The target is a glycosyltransferase from Salinicoccus.

Target sequence: MKIAIVTETFLPSTDGIVTRLTNAIDYFIREGHEVLVIAPDLGVYDYKGAKVVGIKPITFPFYRYRKWGFPSRKVYHELKKFQPDVVHAVNRCS

Starting minibinder: MLKKIIKESGLFKMGIEILEIYIKGDNYVYIRYKKNGIIYSLEVFYDEKKKIYYAYLMSENSLWYVPKKEKKFKKILKLILKFQ

Computed backbone of the complex, before any changes:
């Protein structure tokens, strides 16, 4: 299946959120899933076969939920192009 | 019917403390629960016209969004609950 992860933090950062994300990606890739990561552009564009699309910092992403904003035009475009089966949105700790 | 799908997902066997359950008819379930000190909300609803199930699994830092027909929906719901 196709899994999109939209996150405010990712590699090369090594915080607890990133560690959990890379562990999840390791599992998804091992199980034969296709993974897209949309994250701040810090020079990482691949992780173990998961494509990483760098963007400027984003406000996350679904207007239906309090504390979650609309995705930027670039995030929306990348999600539509990828056609994910599931979207996982991750914020930094507030 | 949604209750059965949620029961079969294994949610209630994951060591959770239920904080709130709201059920509206056969097509909407909302569960707020605590697991390992973290508060989650699971909102599940069924669009009868499109025959699509929707799940929103949310915590303070995380949202999973799943819009799928029944067979894939059940598999993905099980999967995302594993990563709490």
């Amino acid at each position: 299946m196709k899994i999109a992860i939209v996150t405010e933090t990712f590699l090369p950062s090594t915080d607890g959120i990133v560690t959990r994300l890379t562990n999840a990606i390791d599992y998804f890739i091992r199980e034969g899933h296709e993974v897209l990561v949309i994250a701040p552009d810090l020079g990482v564009y691949d992780y173990k076969g998961a494509k990483v699309v760098g963007i400027k910092p984003i406000t996350f992403p679904f207007y239906r939920y309090r504390k979650w904003g609309f995705p930027s035009r670039k995030v929306y475009h990348e999600l539509k192009k990828f056609q994910p089966d599931v979207v996982h949105a991750v914020n930094r700790c507030s | 019917m949604l209750k059965k799908i949620i029961k079969e997902s294994g949610l209630f066997k994951m060591g959770i403390e239920i904080l709130e359950i709201y059920i509206k008819g056969d097509n909407y379930v909302y569960i707020r629960y605590k697991k390992n000190g973290i508060i989650y909300s699971l909102e599940v609803f069924y669009d009868e016209k499109k025959k699509i199930y929707y799940a929103y699994l949310m915590s303070e830092n995380s949202l999973w969004y799943v819009p799928k027909k029944e067979k894939k929906f059940k598999k993905i719901l099980k999967l995302i609950l594993k990563f709490q």

Every structure and binding effect described here is predicted by computation, not measured.

Problem: How does the starting binder respond to Leu63→Val + Lys82→Met, in strand 5 and helix 2?

Solution: The pair ranks higher and becomes the template for further edits. Val63 keeps leucine's backbone hydrogen bonds to target His88 and Ala89 and still touches target Phe62, though here it loses Trp68. Met82 gives up a hydrogen bond to target Tyr27, and binder Met58 leaves target Tyr65. These losses do not explain the gain.

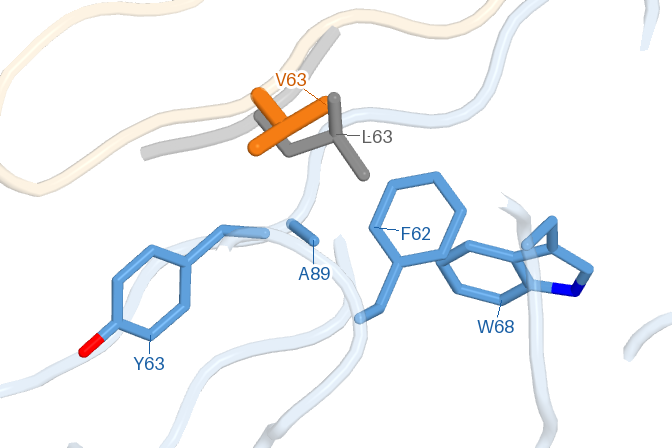
Leu63→Val, with the old side chain in gray, the new in orange, and target Phe62, Tyr63, Trp68 and Ala89 in blue. Here and below, any dashes link polar atoms that lie close in one sampled model; the text follows the consensus of the predictions, so the two can differ.

Problem: What comes of Asn61→Trp + Val66→Arg, in a loop and the adjoining strand 5?

Solution: They are strongly disfavored by the calculation. In the template, Asn61 hydrogen-bonds to target Asn91 and Val66 rests against target Val86. The variant has no reliable placement, so one can only infer that a bulky ring in the loop or a charge at a nonpolar contact fits poorly.

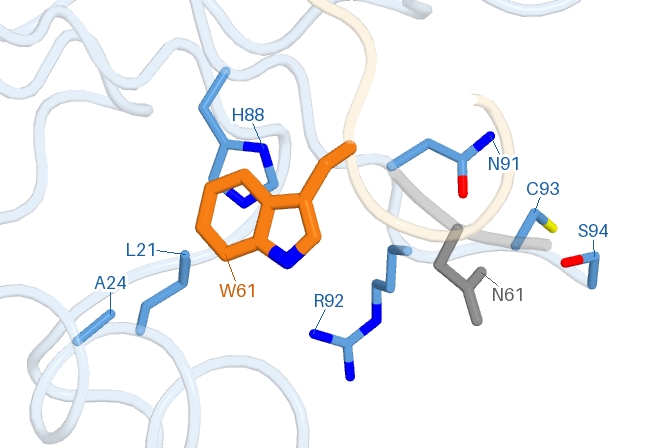
Asn61→Trp overlaid on the template's pose, near target His88, Asn91 and Cys93.

Problem: How does Asn61→Gln + Val63→Met + Lys68→Tyr fare along the same stretch?

Solution: It ranks far lower, and its position on the target is uncertain. Two residues that pair with the target's backbone grow longer, while tyrosine cannot reproduce Lys68's salt bridge to target Asp85. Any of the three could be responsible.

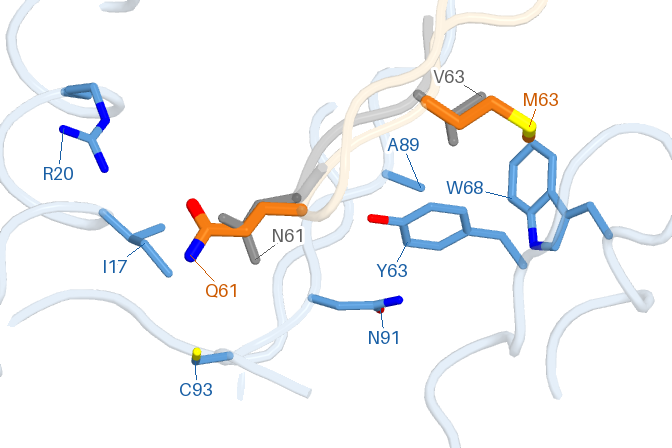
Asn61→Gln + Val63→Met beside target Trp68, Ala89 and Asn91.

Problem: What does Glu43→Ser + Glu60→Phe + Phe83→Leu do, across strand 3, the loop and helix 2?

Solution: It is expected to hurt badly. The template's Glu43 forms a salt bridge with target Arg66, Glu60 grazes target Asn91 and Ser94, and Phe83 nestles against target Ala24, Tyr27 and Phe28. Losing the charge pair or the aromatic packing may matter, but no dependable model of this complex emerges.

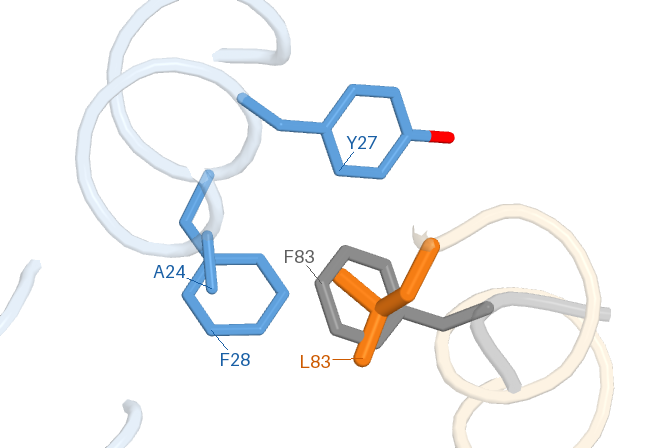
Phe83→Leu with target Ala24, Tyr27 and Phe28.

Problem: Does Tyr56→Met + Lys68→Leu + Ile80→Met, in strands 4 and 5 and helix 2, help or hurt?

Solution: The set is predicted to be very damaging, and the new contacts are unresolved. Beforehand, Tyr56 lies against target Arg66 and Lys67, and Ile80 just reaches target Val86. Leucine at 68 removes the charge facing target Asp85, a possible cause shared with the tyrosine edit.

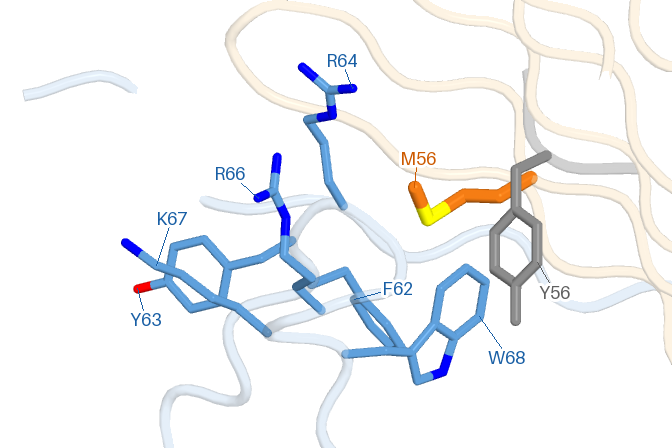
Tyr56→Met near target Arg66, Lys67 and Trp68.

Problem: What follows from Tyr28→Ile + Lys68→Glu + Leu79→Gly, in strands 2 and 5 and helix 2?

Solution: The variant ranks far lower and cannot be placed with confidence. Glutamate would probably repel target Asp85, while glycine removes the side chain that meets target Met1 and tends to loosen helices. Binder Tyr28 has only a glancing contact with target Arg66 to lose.

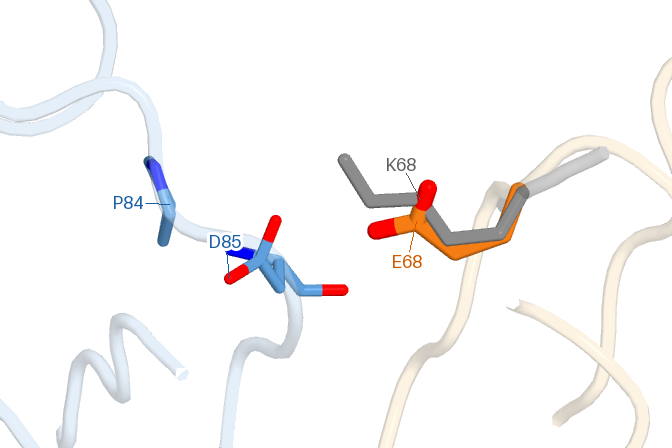
Lys68→Glu beside target Pro84 and Asp85.

Problem: How does the loop take Glu60→Lys + Asn61→Ile?

Solution: This round is predicted to destabilize the complex greatly. Lys60 stays marginal, while Ile61 keeps the backbone bond to target Asn91, loses a second hydrogen bond to it, and meets target Ile17 and Cys93. Binder Ser62, Leu79 and Met82 also gain packing. The lost polar bond or reversed charge may outweigh all this: added contacts need not improve a design.

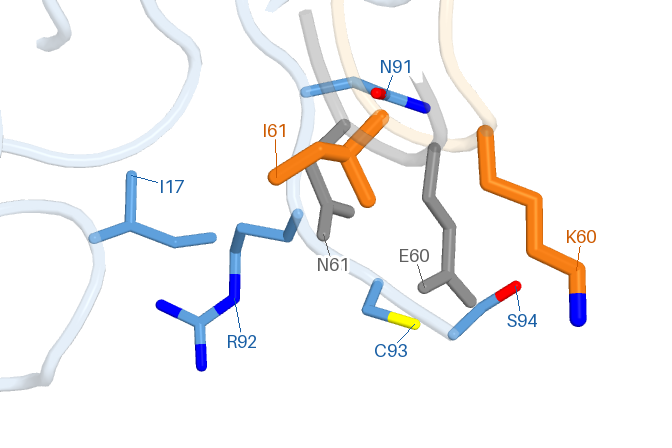
Glu60→Lys + Asn61→Ile with target Ile17, Asn91 and Cys93.

Problem: What is the effect of Glu43→Lys + Ile76→Val, in strand 3 and helix 2?

Solution: The calculation favors the pair, and both edits join the template. Val76 covers target Met1 and Val86 as isoleucine does, with one carbon fewer. Lys43 abandons the salt bridge to target Arg66, which therefore seems dispensable, and binder Val63 loses touch with target Phe62. The contacts offer no clear reason for the improvement.

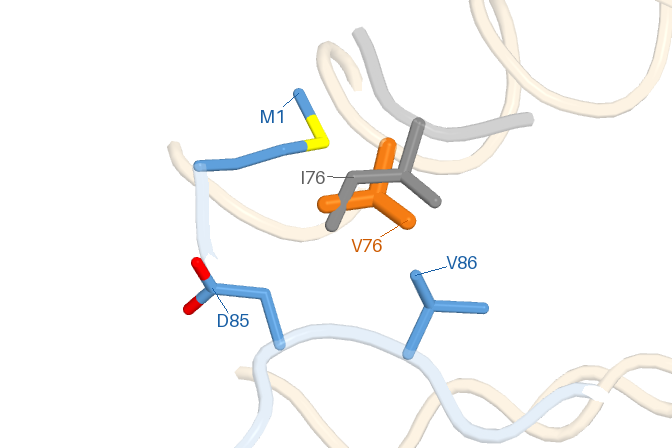
Ile76→Val near target Met1, Asp85 and Val86.

Problem: Where does Tyr65→Ser + Phe83→Met, in strand 5 and helix 2, rank?

Solution: It ranks far below the template. Ser65 retains the backbone bond to target Val87 but loses tyrosine's packing there, and binder Val63 loses its hydrogen bond to target His88. Met83 still reaches all of phenylalanine's partners. This suggests a less well supported strand, although methionine may share the blame.

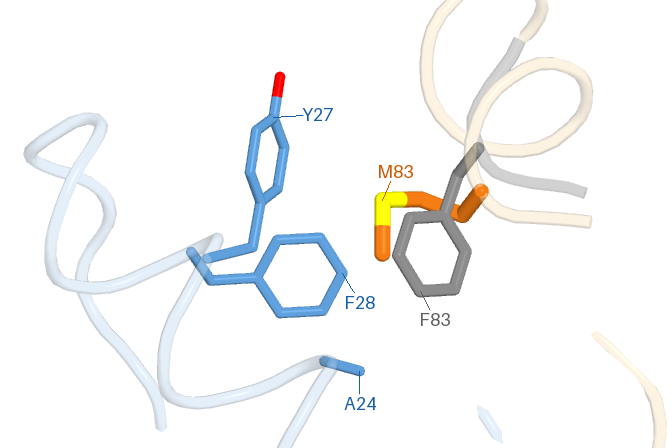
Phe83→Met with target Ala24, Tyr27 and Phe28.

Problem: What happens with Val63→Ile + Val66→Arg + Phe83→Leu, in the same strand and helix?

Solution: The combination is strongly disfavored, with no trustworthy bound arrangement. In this template Val63 fits against target Trp68 and Ala89, Val66 against target Val86, and Phe83 against the target helix bearing Phe28. Arginine again brings charge to a nonpolar spot, but its effect is not isolated.

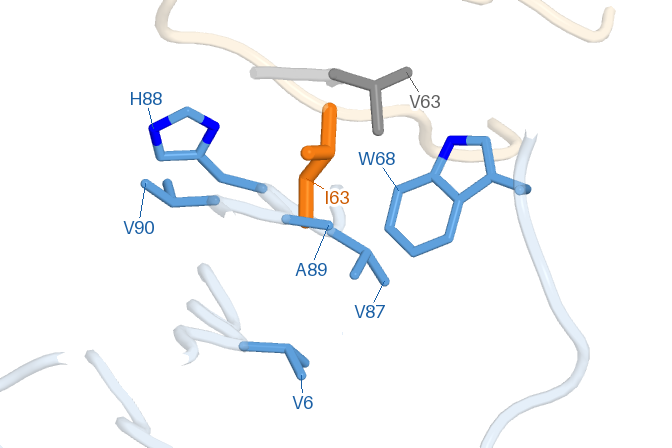
Val63→Ile overlaid on the template's pose, among target Trp68, His88 and Ala89.

Problem: How does helix 2 respond to Leu79→Ile + Phe83→Leu?

Solution: The edits are expected to hurt. Ile79 preserves the contact with target Met1, whereas Leu83 holds target Tyr27 and Phe28 but no longer reaches Ala24. Binder Asn61 gains a hydrogen bond to target Asn91 without rescuing the design. Phenylalanine's broad ring plausibly fills this patch better.

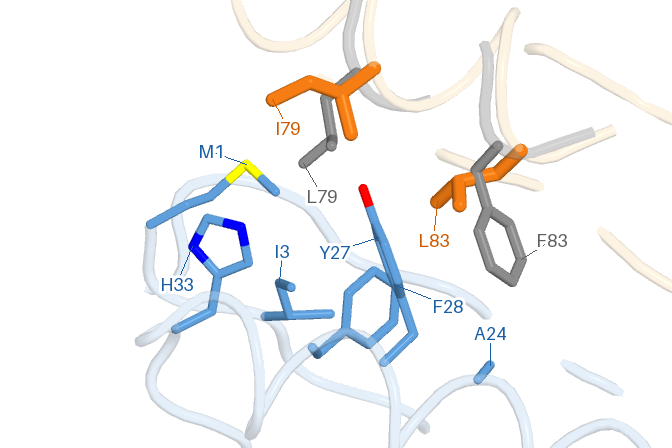
Leu79→Ile + Phe83→Leu beside target Met1, Ala24, Tyr27 and Phe28.

Problem: What does Glu60→Asp + Tyr65→Leu bring to the loop and strand 5?

Solution: Severe damage is predicted, and the binder's placement is unclear. Glu60 only brushes target Arg66, while Tyr65 both hydrogen-bonds to target Val87 through its backbone and leans on it. Leucine lacks the ring and is less inclined to form strands, which may contribute.

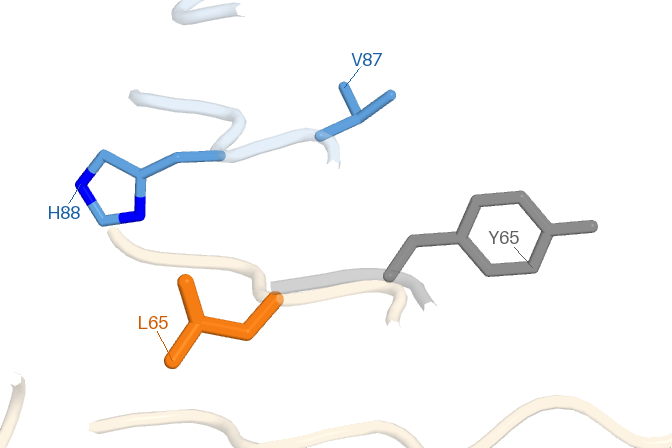
Tyr65→Leu with target Val87 and His88.

Problem: How does Val63→Ile + Lys72→Arg, in strand 5 and helix 2, compare with the template?

Solution: It ranks much lower, although both edits are conservative. Isoleucine may crowd valine's place by target Trp68 and Ala89, or arginine may alter the geometry of Lys72's salt bridge with target Asp85. Without a convincing model of the complex, neither idea can be checked.

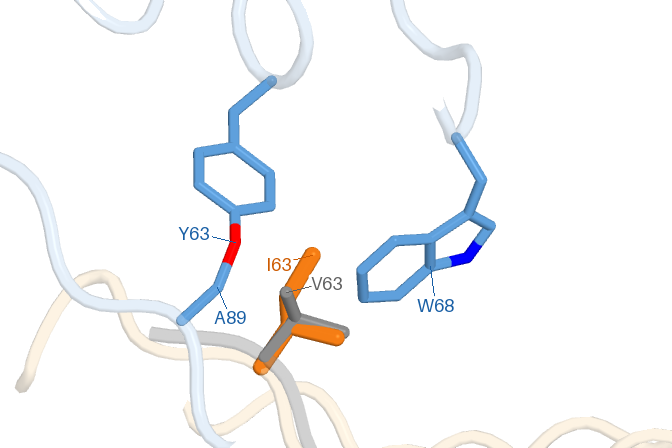
Val63→Ile near target Tyr63, Trp68 and Ala89.

Problem: What results from Val63→Ala + Phe83→Tyr, in strand 5 and helix 2?

Solution: The pair is disfavored by the calculation. Ala63 keeps its backbone bonds and its contact with target Trp68, but trades packing on target Ala89 for target Tyr63. Tyr83 retains target Ala24 and Phe28 and loses Tyr27. New contacts from binder Ile39 and Ser62 apparently fail to compensate.

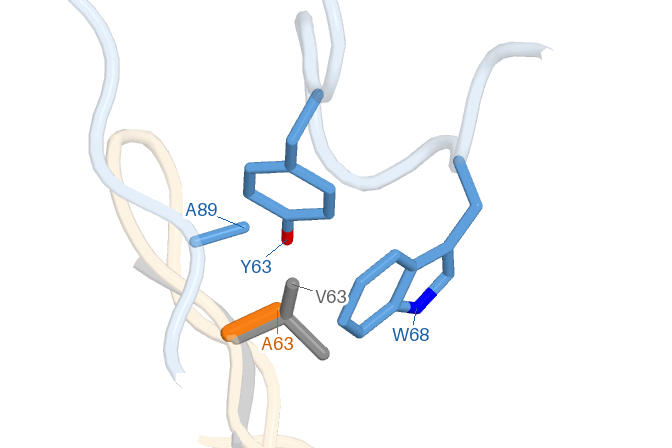
Val63→Ala with target Tyr63, Trp68 and Ala89.

Problem: Does Glu60→Met + Leu79→Val + Ile80→Leu, in the loop and helix 2, rank higher or lower?

Solution: It ranks far lower, and its contacts cannot be read reliably. Leu79 normally meets target Met1, while Glu60 and Ile80 only skim the target. Valine's shorter reach and weaker preference for helices offer one possible explanation.

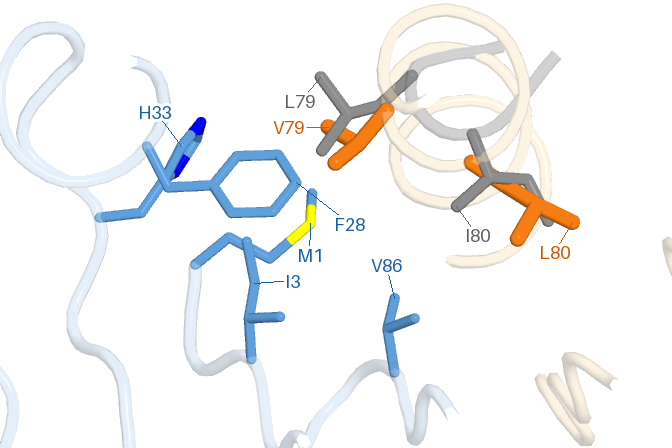
Leu79→Val + Ile80→Leu near target Met1, Phe28 and Val86.

Problem: What is expected of Tyr65→Trp + Ile80→Val, in strand 5 and helix 2?

Solution: These edits are expected to hurt greatly, and no well-defined complex appears. Tryptophan may be too large for tyrosine's place beside target Val87, while valine could weaken Ile80's already faint contact with target Val86.

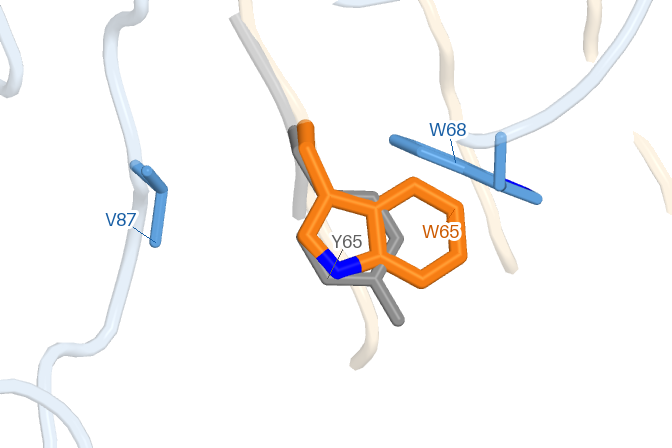
Tyr65→Trp beside target Trp68 and Val87.

Problem: How does Tyr22→Lys + Ser59→Thr + Val66→Ile fare, in strands 1, 4 and 5?

Solution: This round is predicted to stabilize the complex, and all three edits are kept. Thr59 makes a backbone hydrogen bond to target Tyr63 that serine lacks, and Ile66 maintains the contact with target Val86 using a larger nonpolar side chain. Binder Ser62 and Ile80 now settle against target Val90 and Val86, respectively. Position 22 makes no lasting contact before or after. A snugger fit is plausible, but no single edit can take the credit.

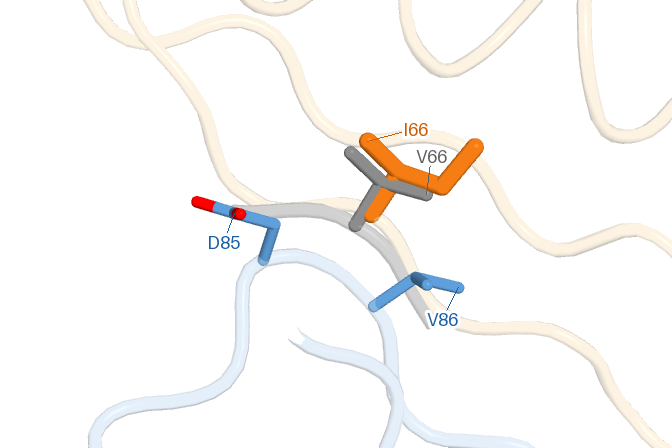
Val66→Ile with target Asp85 and Val86.

The best design overall ranks far higher than the start and carries Tyr22→Lys + Glu43→Lys + Ser59→Thr + Leu63→Val + Val66→Ile + Ile76→Val + Lys82→Met.

Final sequence: MLKKIIKESGLFKMGIEILEIKIKGDNYVYIRYKKNGIIYSLKVFYDEKKKIYYAYLMTENSVWYIPKKEKKFKKVLKLILMFQ

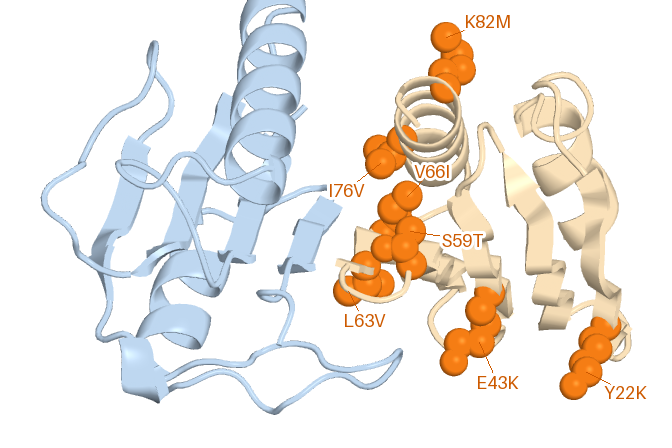
The final complex, with the target in pale blue, the binder in pale orange and side chains that differ from the start as orange spheres.

The predictions favor a binder that pairs its backbone with the target's, joining binder Asn61, Val63 and Tyr65 to target Asn91, Ala89 and Val87. Along this stretch they prefer asparagine at 61, valine at 63, tyrosine at 65 and a branched nonpolar residue at 66. Binder Trp64, never edited, lies against target Phe28, Val86 and His88, while lysines at binder 68 and 72 complement target Asp85. On helix 2, the favored design covers target Met1 and Val86 with aliphatic Val76, Leu79 and Ile80, and sets Phe83's ring against target Ala24, Tyr27 and Phe28.

The calculation disfavors variants that remove the binder's positive charge at 68, put arginine at 66, put isoleucine, methionine or alanine at 63, or replace Glu60, Asn61, Tyr65, Leu79, Ile80 or Phe83. Because every edit comes with others, these are patterns to avoid rather than verdicts on single residues.